User: How can a nanobody grip a site that mixes charged side chains with hydrophobic patches across a helix and nearby strands? The target is a DUF503 domain-containing protein from Myxococcia.

Target sequence: MVVGVVKLRFALPGCASLKDKRRALRSLLDRARSRFTVAVGEVGALEDPASAELGLATVGNDRRVVNAALDQVVSFLDSGGEAVLTERTLEILNL

Starting nanobody: QVQLQESGGGLVQPGGSLRLSCSASGSTSSIYIMGWYRQALGKQRELVANIFSGGIKDYIDSVKGRFTISRDNAKNMVYLQMNSLKPEDTAVYFCNADTSRNGVSTDEDQYWGQGTQVTVSS

The predicted pose of the binder on its target:
């Protein structure tokens, strides 16, 4: 069993308040969840209106397939222009 | 439709460093994954590192912290910086390109270089 996890940090240059951030992240996360079966959620920087930490996780039977699934979600999250990816950290667990 | 050419192999002492390079040509826009594999004498070819077009990098445990994969899309190059080399890193290193978007590959999705020998001995 292969488990893949990614932690991402984004800059949110268009967000001036936590209300702006909450609205932007809700929209982005809802679209990601509707398109992918990878689990996504906000996991840090909760009180910073200018950045977000997101977590991704998925499971499979093949390391390459798990990596590709996570990479596609990363590309989707970084494609909109309103959130700029600044950091990514991957961990693959073989259980 | 994709051709790969490796360079940078050689003989080095334990603790030394080498940088492998791989040049991709042909239908390079179809490449989703680039990577390095190695094959030691009498063993099967094994993954060393992959880099995905979305920027995810994946390493086998035995090379984490010592090897770094990187990709220059403008030059169609992939690199493997190998530091703190050990005798067990001795192998023929192969560049790999893969056009599969979901990671489920057939033989027609994968392209291989000819390999470059890396030898780590005192």
């Amino acid at each position: 069993m292969v488990v893949g996890v990614v932690k991402l940090r984004f800059a949110l240059p268009g967000c001036a308040s936590l209300k702006d951030k909450r609205r932007a992240l809700r929209s982005l996360l809802d679209r990601a969840r509707s398109r992918f079966t990878v689990a996504v959620g906000e996991v840090g920087a909760l009180e910073d209106p200018a950045s977000a930490e997101l977590g991704l996780a998925t499971v499979g039977n093949d390391r390459r397939v798990v990596n590709a699934a996570l990479d596609q979600v990363v590309s989707f999250l970084d494609s909109g222009g309103e959130a700029v990816l600044t950091e990514r950290t991957l961990e693959i667990l073989n259980l | 439709q994709v051709q790969l050419q490796e360079s940078g192999g050689g003989l080095v002492q334990p603790g030394g460093s080498l940088r492998l390079s791989c040049s991709a040509s042909g239908s390079t826009s179809s490449i989703y994954i680039m990577g390095w594999y190695r094959q030691a004498l009498g063993k099967q070819r094994e993954l060393v590192a992959n880099i995905f077009s979305g920027g995810i990098k994946d390493y086998i445990d035995s090379v984490k912290g010592r090897f770094t994969i990187s990709r220059d899309n403008a030059k169609n190059m992939v690199y493997l910086q190998m530091n703190s080399l050990k005798p067990e890193d001795t192998a023929v290193y192969f560049c790999n390109a893969d056009t599969s978007r979901n990671g489920v590959s057939t033989d027609e999705d994968q392209y291989w270089g000819q390999g470059t020998q890396v030898t780590v001995s005192s």

Advisor: It must cover the hydrophobic surface while supplying partners for any polar groups it buries. All structures and binding outcomes here are computed, not measured. Numbering runs sequentially along each chain, without an antibody scheme.

Initially, the binder's CDR2 lies around target Asn67, Asp71 and Leu90, while binder Asp58 and Asp98 pair with target Arg63 and Arg64. Mutations are always made in the working design, the best binder so far.

User: What does F52S do?

Advisor: Predicted binding is greatly reduced. Binder Phe52 rests against target Asn67, Ala68 and Asp71, and serine probably leaves that stretch of helix poorly covered. No reliable complex emerges, so the starting design stays.

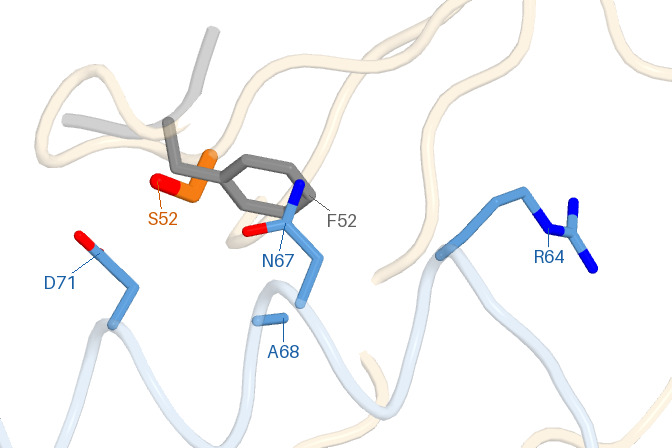
F52S beside target Arg64, Asn67, Ala68 and Asp71, with the old side chain gray, the new orange and the target blue. Throughout, dashed lines are the polar contacts of just the one model drawn; some don't hold up in repeat predictions, and the text doesn't count them.

User: And N96I/V104I/S105G?

Advisor: This design is predicted to bind worse and is dropped. The original CDR3 residues only graze target Arg64 or Val65, and their replacements cannot be placed reliably, so contacts do not explain the loss.

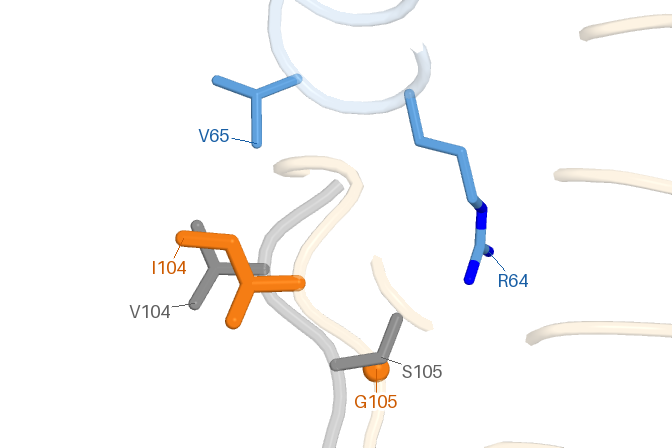
V104I and S105G near target Arg64 and Val65.

User: What about G55E?

Advisor: It is predicted to be very harmful, so glycine stays. The backbone of binder Gly55 hydrogen-bonds to target Asp71 and Arg88. The new geometry is uncertain, but glutamate may strain the turn or repel the aspartate.

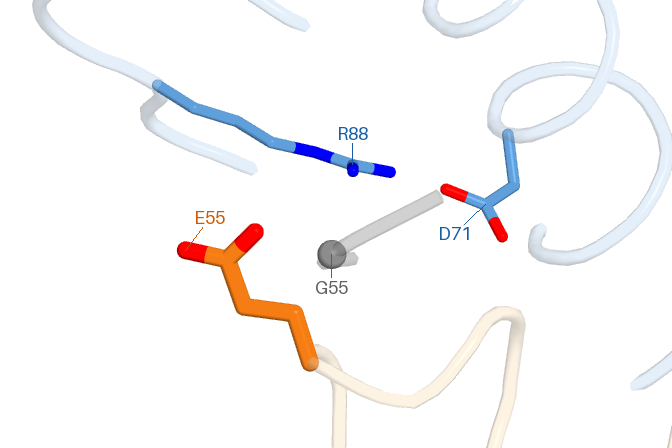
G55E with target Asp71 and Arg88.

User: How does F52S/I56L/S100F fare?

Advisor: Predicted binding is improved, and this becomes the working design. Binder Ser52 hydrogen-bonds to target Asp71. Binder Leu56 keeps isoleucine's contacts with target Leu70, Asp71 and Leu90, exchanging Val74 for Val6 and Arg88. Binder Phe100 covers target Arg64, Val65 and Ala68, where serine made no lasting contact.

Binder Gly55 and Asp58 lose hydrogen bonds, but the added hydrophobic packing may outweigh that. Since F52S alone is predicted to be very harmful, its companions apparently compensate, though neither can be credited separately.

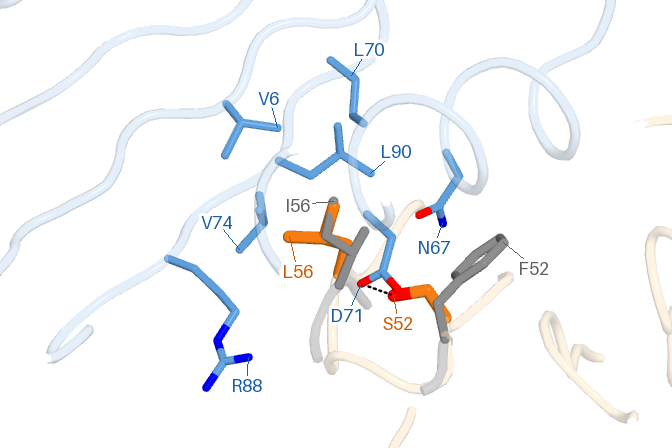
I56L and F52S among target Val6, Asn67, Leu70, Asp71, Arg88 and Leu90.

User: What happens with D98E?

Advisor: Predicted binding is sharply reduced, and aspartate is retained. Binder Asp98 forms a salt bridge with target Arg64. Glutamate keeps the charge yet gives no dependable complex, suggesting that its extra methylene spoils the spacing.

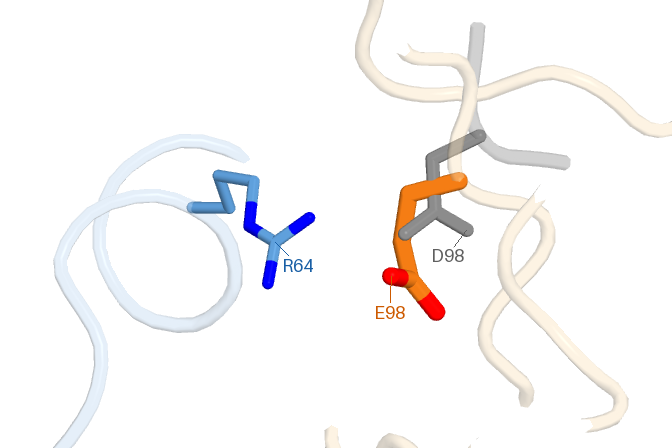
D98E beside target Arg64.

User: And S52Y/K57A/D58E?

Advisor: The design is predicted to bind far worse and is discarded. Binder Ser52 bonds to target Asp71, binder Lys57 brushes target Leu90, and binder Asp58 pairs with target Arg63. Larger residues at 52 and 58 could disturb those polar contacts, though their placement is uncertain.

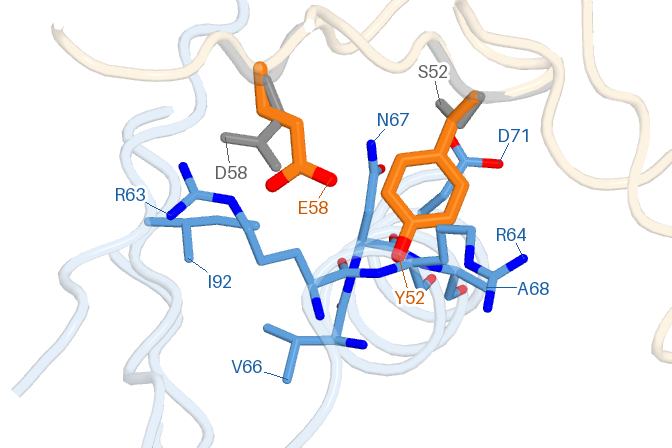
S52Y and D58E overlaid on the working design's pose, near target Arg63, Asn67, Asp71 and Ile92.

User: What does D58E do alone?

Advisor: By itself it is predicted to be very harmful, so aspartate stays. Binder Asp58 lies against target Ile92 while bridging to target Arg63. Glutamate yields no trustworthy arrangement, perhaps because a longer acid cannot satisfy both contacts.

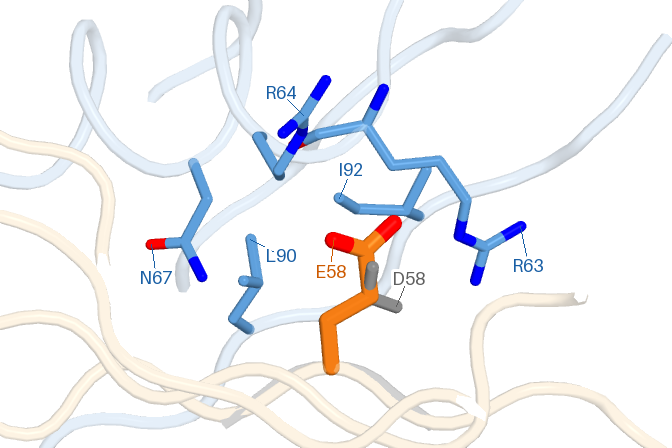
D58E overlaid on the working design's pose, near target Arg63, Asn67, Leu90 and Ile92.

User: How about I51R/L56F/D98E?

Advisor: Predicted binding is strongly reduced, and nothing is kept. Binder Ile51 skims target Asn67, while binder Leu56 nestles between helix and strands. The new contacts are unresolved. Phenylalanine may crowd that space, but D98E alone could account for the loss.

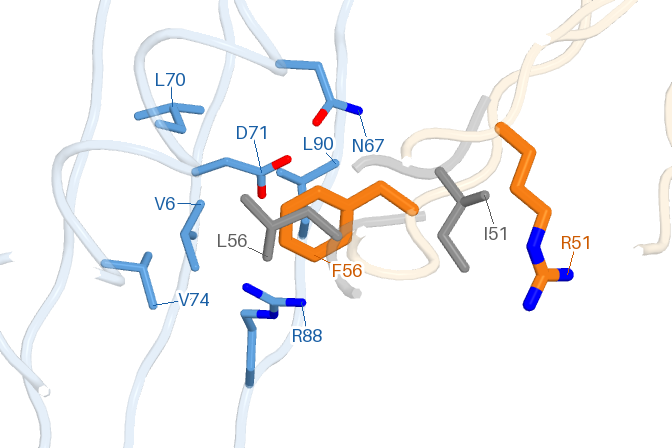
L56F and I51R with target Val6, Asn67, Leu70 and Leu90.

User: What comes of Y32F/L56I/K57I?

Advisor: It is predicted to bind much worse and is set aside. Phenylalanine lacks the hydroxyl of binder Tyr32, a CDR1 residue that hydrogen-bonds to target Asp71 and Gln72. Adjacent beta-branched isoleucines might also distort CDR2 near target Leu90. Without a reliable structure, the cause stays open.

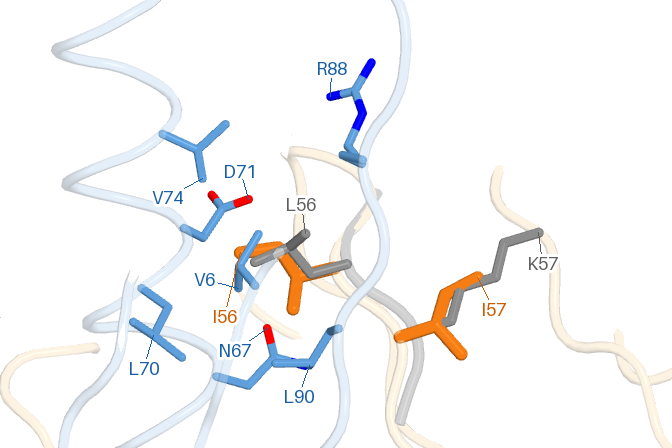
L56I and K57I superimposed on the working design's pose, near target Val6, Leu70 and Leu90.

User: And I33L/I51V/L56A?

Advisor: Together they are predicted to be very harmful, and none carries forward. Binder Ile33 contacts target Asn67 and Ala68, while binder Ile51 is peripheral. Alanine probably vacates the space leucine fills among target Val6, Leu70 and Leu90, but the complex is uncertain and that mutation is not isolated.

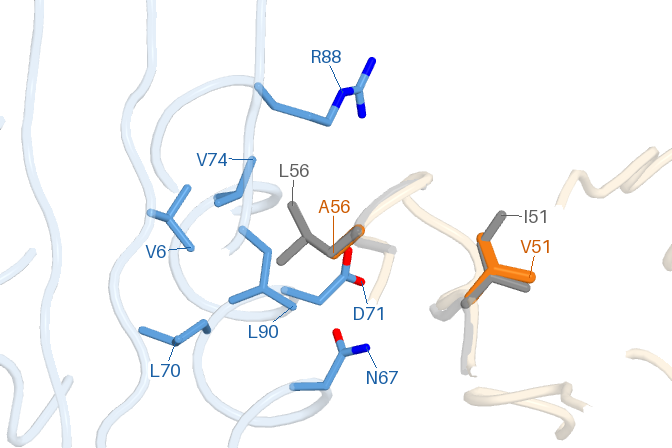
L56A and I51V superimposed on the working design's pose, near target Val6, Asn67, Leu70 and Leu90.

User: What about Y32F/I51L/L56Y?

Advisor: Predicted binding is greatly reduced, so the working design stands. The binder loses its Tyr32 hydroxyl near target Asp71, and a bulky, partly polar ring replaces the leucine facing target Val6 and Leu90. Either could matter, as could I51L; no convincing complex distinguishes them.

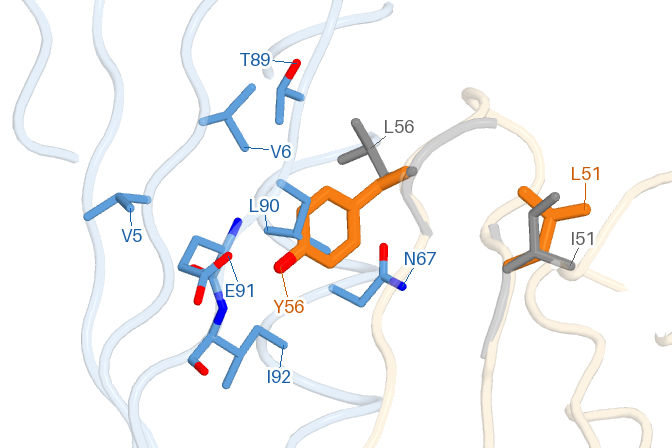
L56Y and I51L laid onto the working design's pose, near target Val6, Asn67, Leu90 and Ile92.

User: What does S53P do?

Advisor: The design is predicted to bind better and becomes the working design. Proline, like serine, only grazes target Asp71. Elsewhere, binder Ile33 and Gln110 gain packing against target Arg64, while binder Tyr32 loses it against target Gln72. Proline may steady CDR2 in a useful shape, since its own contacts explain little.

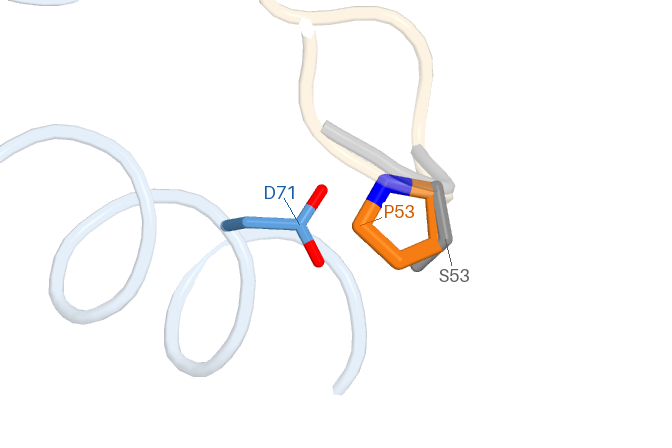
S53P near target Asp71.

User: And S52Q?

Advisor: It is predicted to be highly harmful, so serine remains. Binder Ser52 hydrogen-bonds to target Asp71 at close range. Glutamine can also donate hydrogen bonds, but it gives no settled complex and may simply be too long.

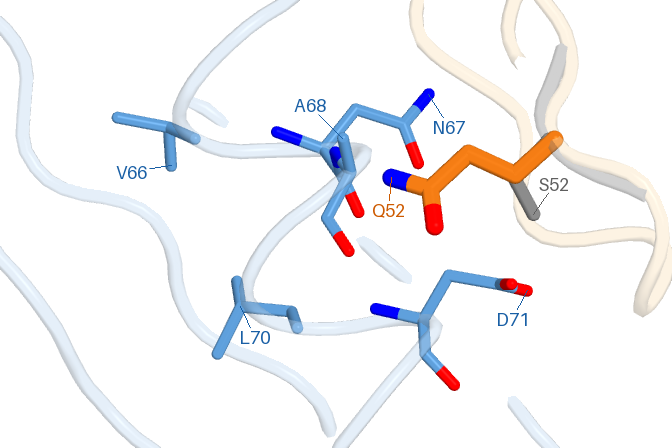
S52Q laid onto the working design's pose, near target Asn67, Ala68, Leu70 and Asp71.

User: How does Y32H fare?

Advisor: Predicted binding is essentially unchanged, and tyrosine stays. Histidine still lies against target Ala68 and Asp71 but loses the hydrogen bond to the latter. Ring packing may therefore matter more here than that bond.

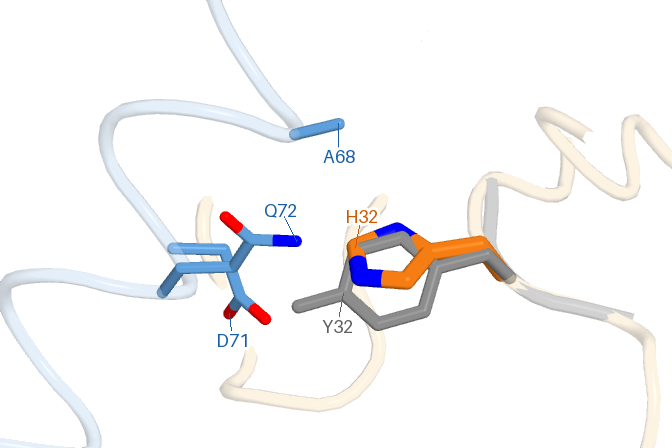
Y32H with target Ala68, Asp71 and Gln72.

User: What happens with N96L?

Advisor: It is predicted to be helpful and joins the working design. Asparagine hardly reaches target Arg64, whereas leucine presses against it. Binder Asn50 also gains packing there, while binder Gln110 loses its contacts with that arginine. Leucine plausibly suits the hydrocarbon stem beneath arginine's charged tip. The earlier N96I has a different shape and comes with other mutations, so it need not behave alike.

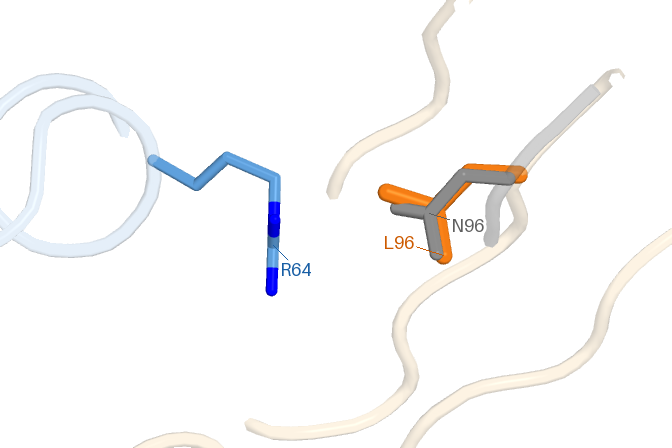
N96L beside target Arg64.

User: And I51F/D58N/S105D?

Advisor: This design is predicted to bind far worse and is dropped. D58N removes the charge paired with target Arg63, I51F adds bulk near target Asn67, and S105D replaces a serine now hydrogen-bonded to target Arg64. The lost salt bridge is a plausible cause, but the new contacts are unresolved.

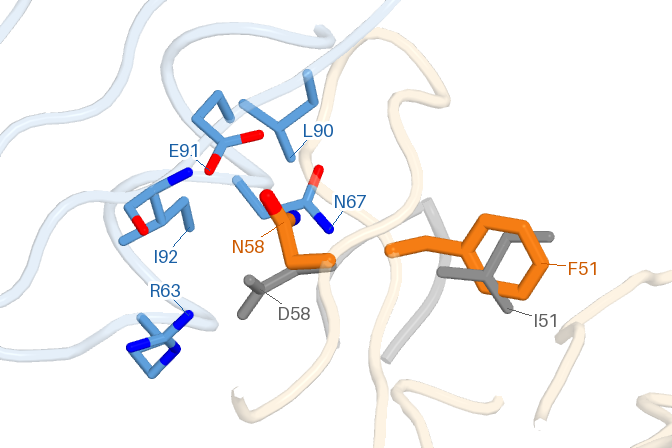
D58N and I51F overlaid on the working design's pose, near target Arg63, Asn67 and Ile92.

User: What does S52A do?

Advisor: Predicted binding is reduced, so serine is kept. Alanine still touches target Asp71 but has no hydroxyl to bond with it. Binder Tyr32 shifts its hydrogen bond from that aspartate to target Gln72, and binder Ile33 leaves target Asn67. Binder Gly55 regains a backbone bond to the aspartate, apparently without making up the difference.

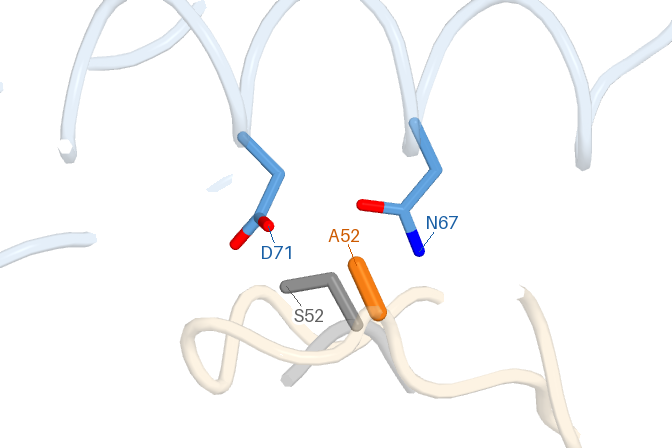
S52A with target Asn67 and Asp71.

User: How about Y59E?

Advisor: It is predicted to be harmless but offers no clear gain, so tyrosine stays. The backbone hydrogen bond from binder Tyr59 to target Arg63 disappears, as does the salt bridge from binder Lys64 to target Glu91. Both therefore seem dispensable.

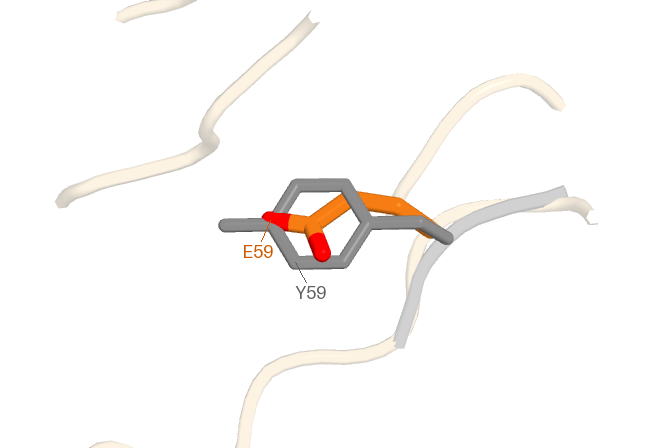
Y59E, with no target residue close enough to draw.

User: Which design is best overall?

Advisor: The one carrying F52S/S53P/I56L/N96L/S100F, which is predicted to bind far better than the start and has a confidently modelled interface.

Its sequence: QVQLQESGGGLVQPGGSLRLSCSASGSTSSIYIMGWYRQALGKQRELVANISPGGLKDYIDSVKGRFTISRDNAKNMVYLQMNSLKPEDTAVYFCLADTFRNGVSTDEDQYWGQGTQVTVSS

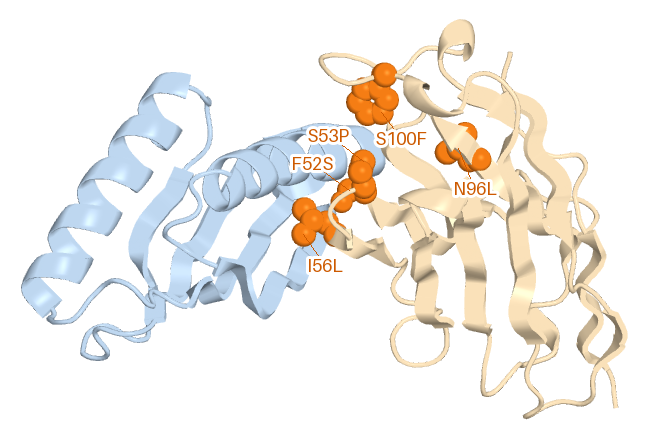
The whole final complex, with the target pale blue, the binder pale orange and the mutated side chains as orange spheres.

User: What does this target want from a binder?

Advisor: The predictions favor short acids at binder positions 58 and 98, facing target Arg63 and Arg64, with leucine at 96 packed against the latter. They also favor binder Ser52, Leu56 and Phe100 as a set: a small hydroxyl for target Asp71, an aliphatic side chain between helix and strands, and a ring over the helix. In the binder's loops, proline suits 53, glycine suits 55, and either tyrosine or histidine serves at 32.

They argue against lengthening either aspartate, putting glutamate at 55, or replacing binder Ser52 with alanine or glutamine. Serine there is favored only alongside its companion mutations. Replacing binder Leu56 also looks risky, although that evidence comes entirely from combined mutations.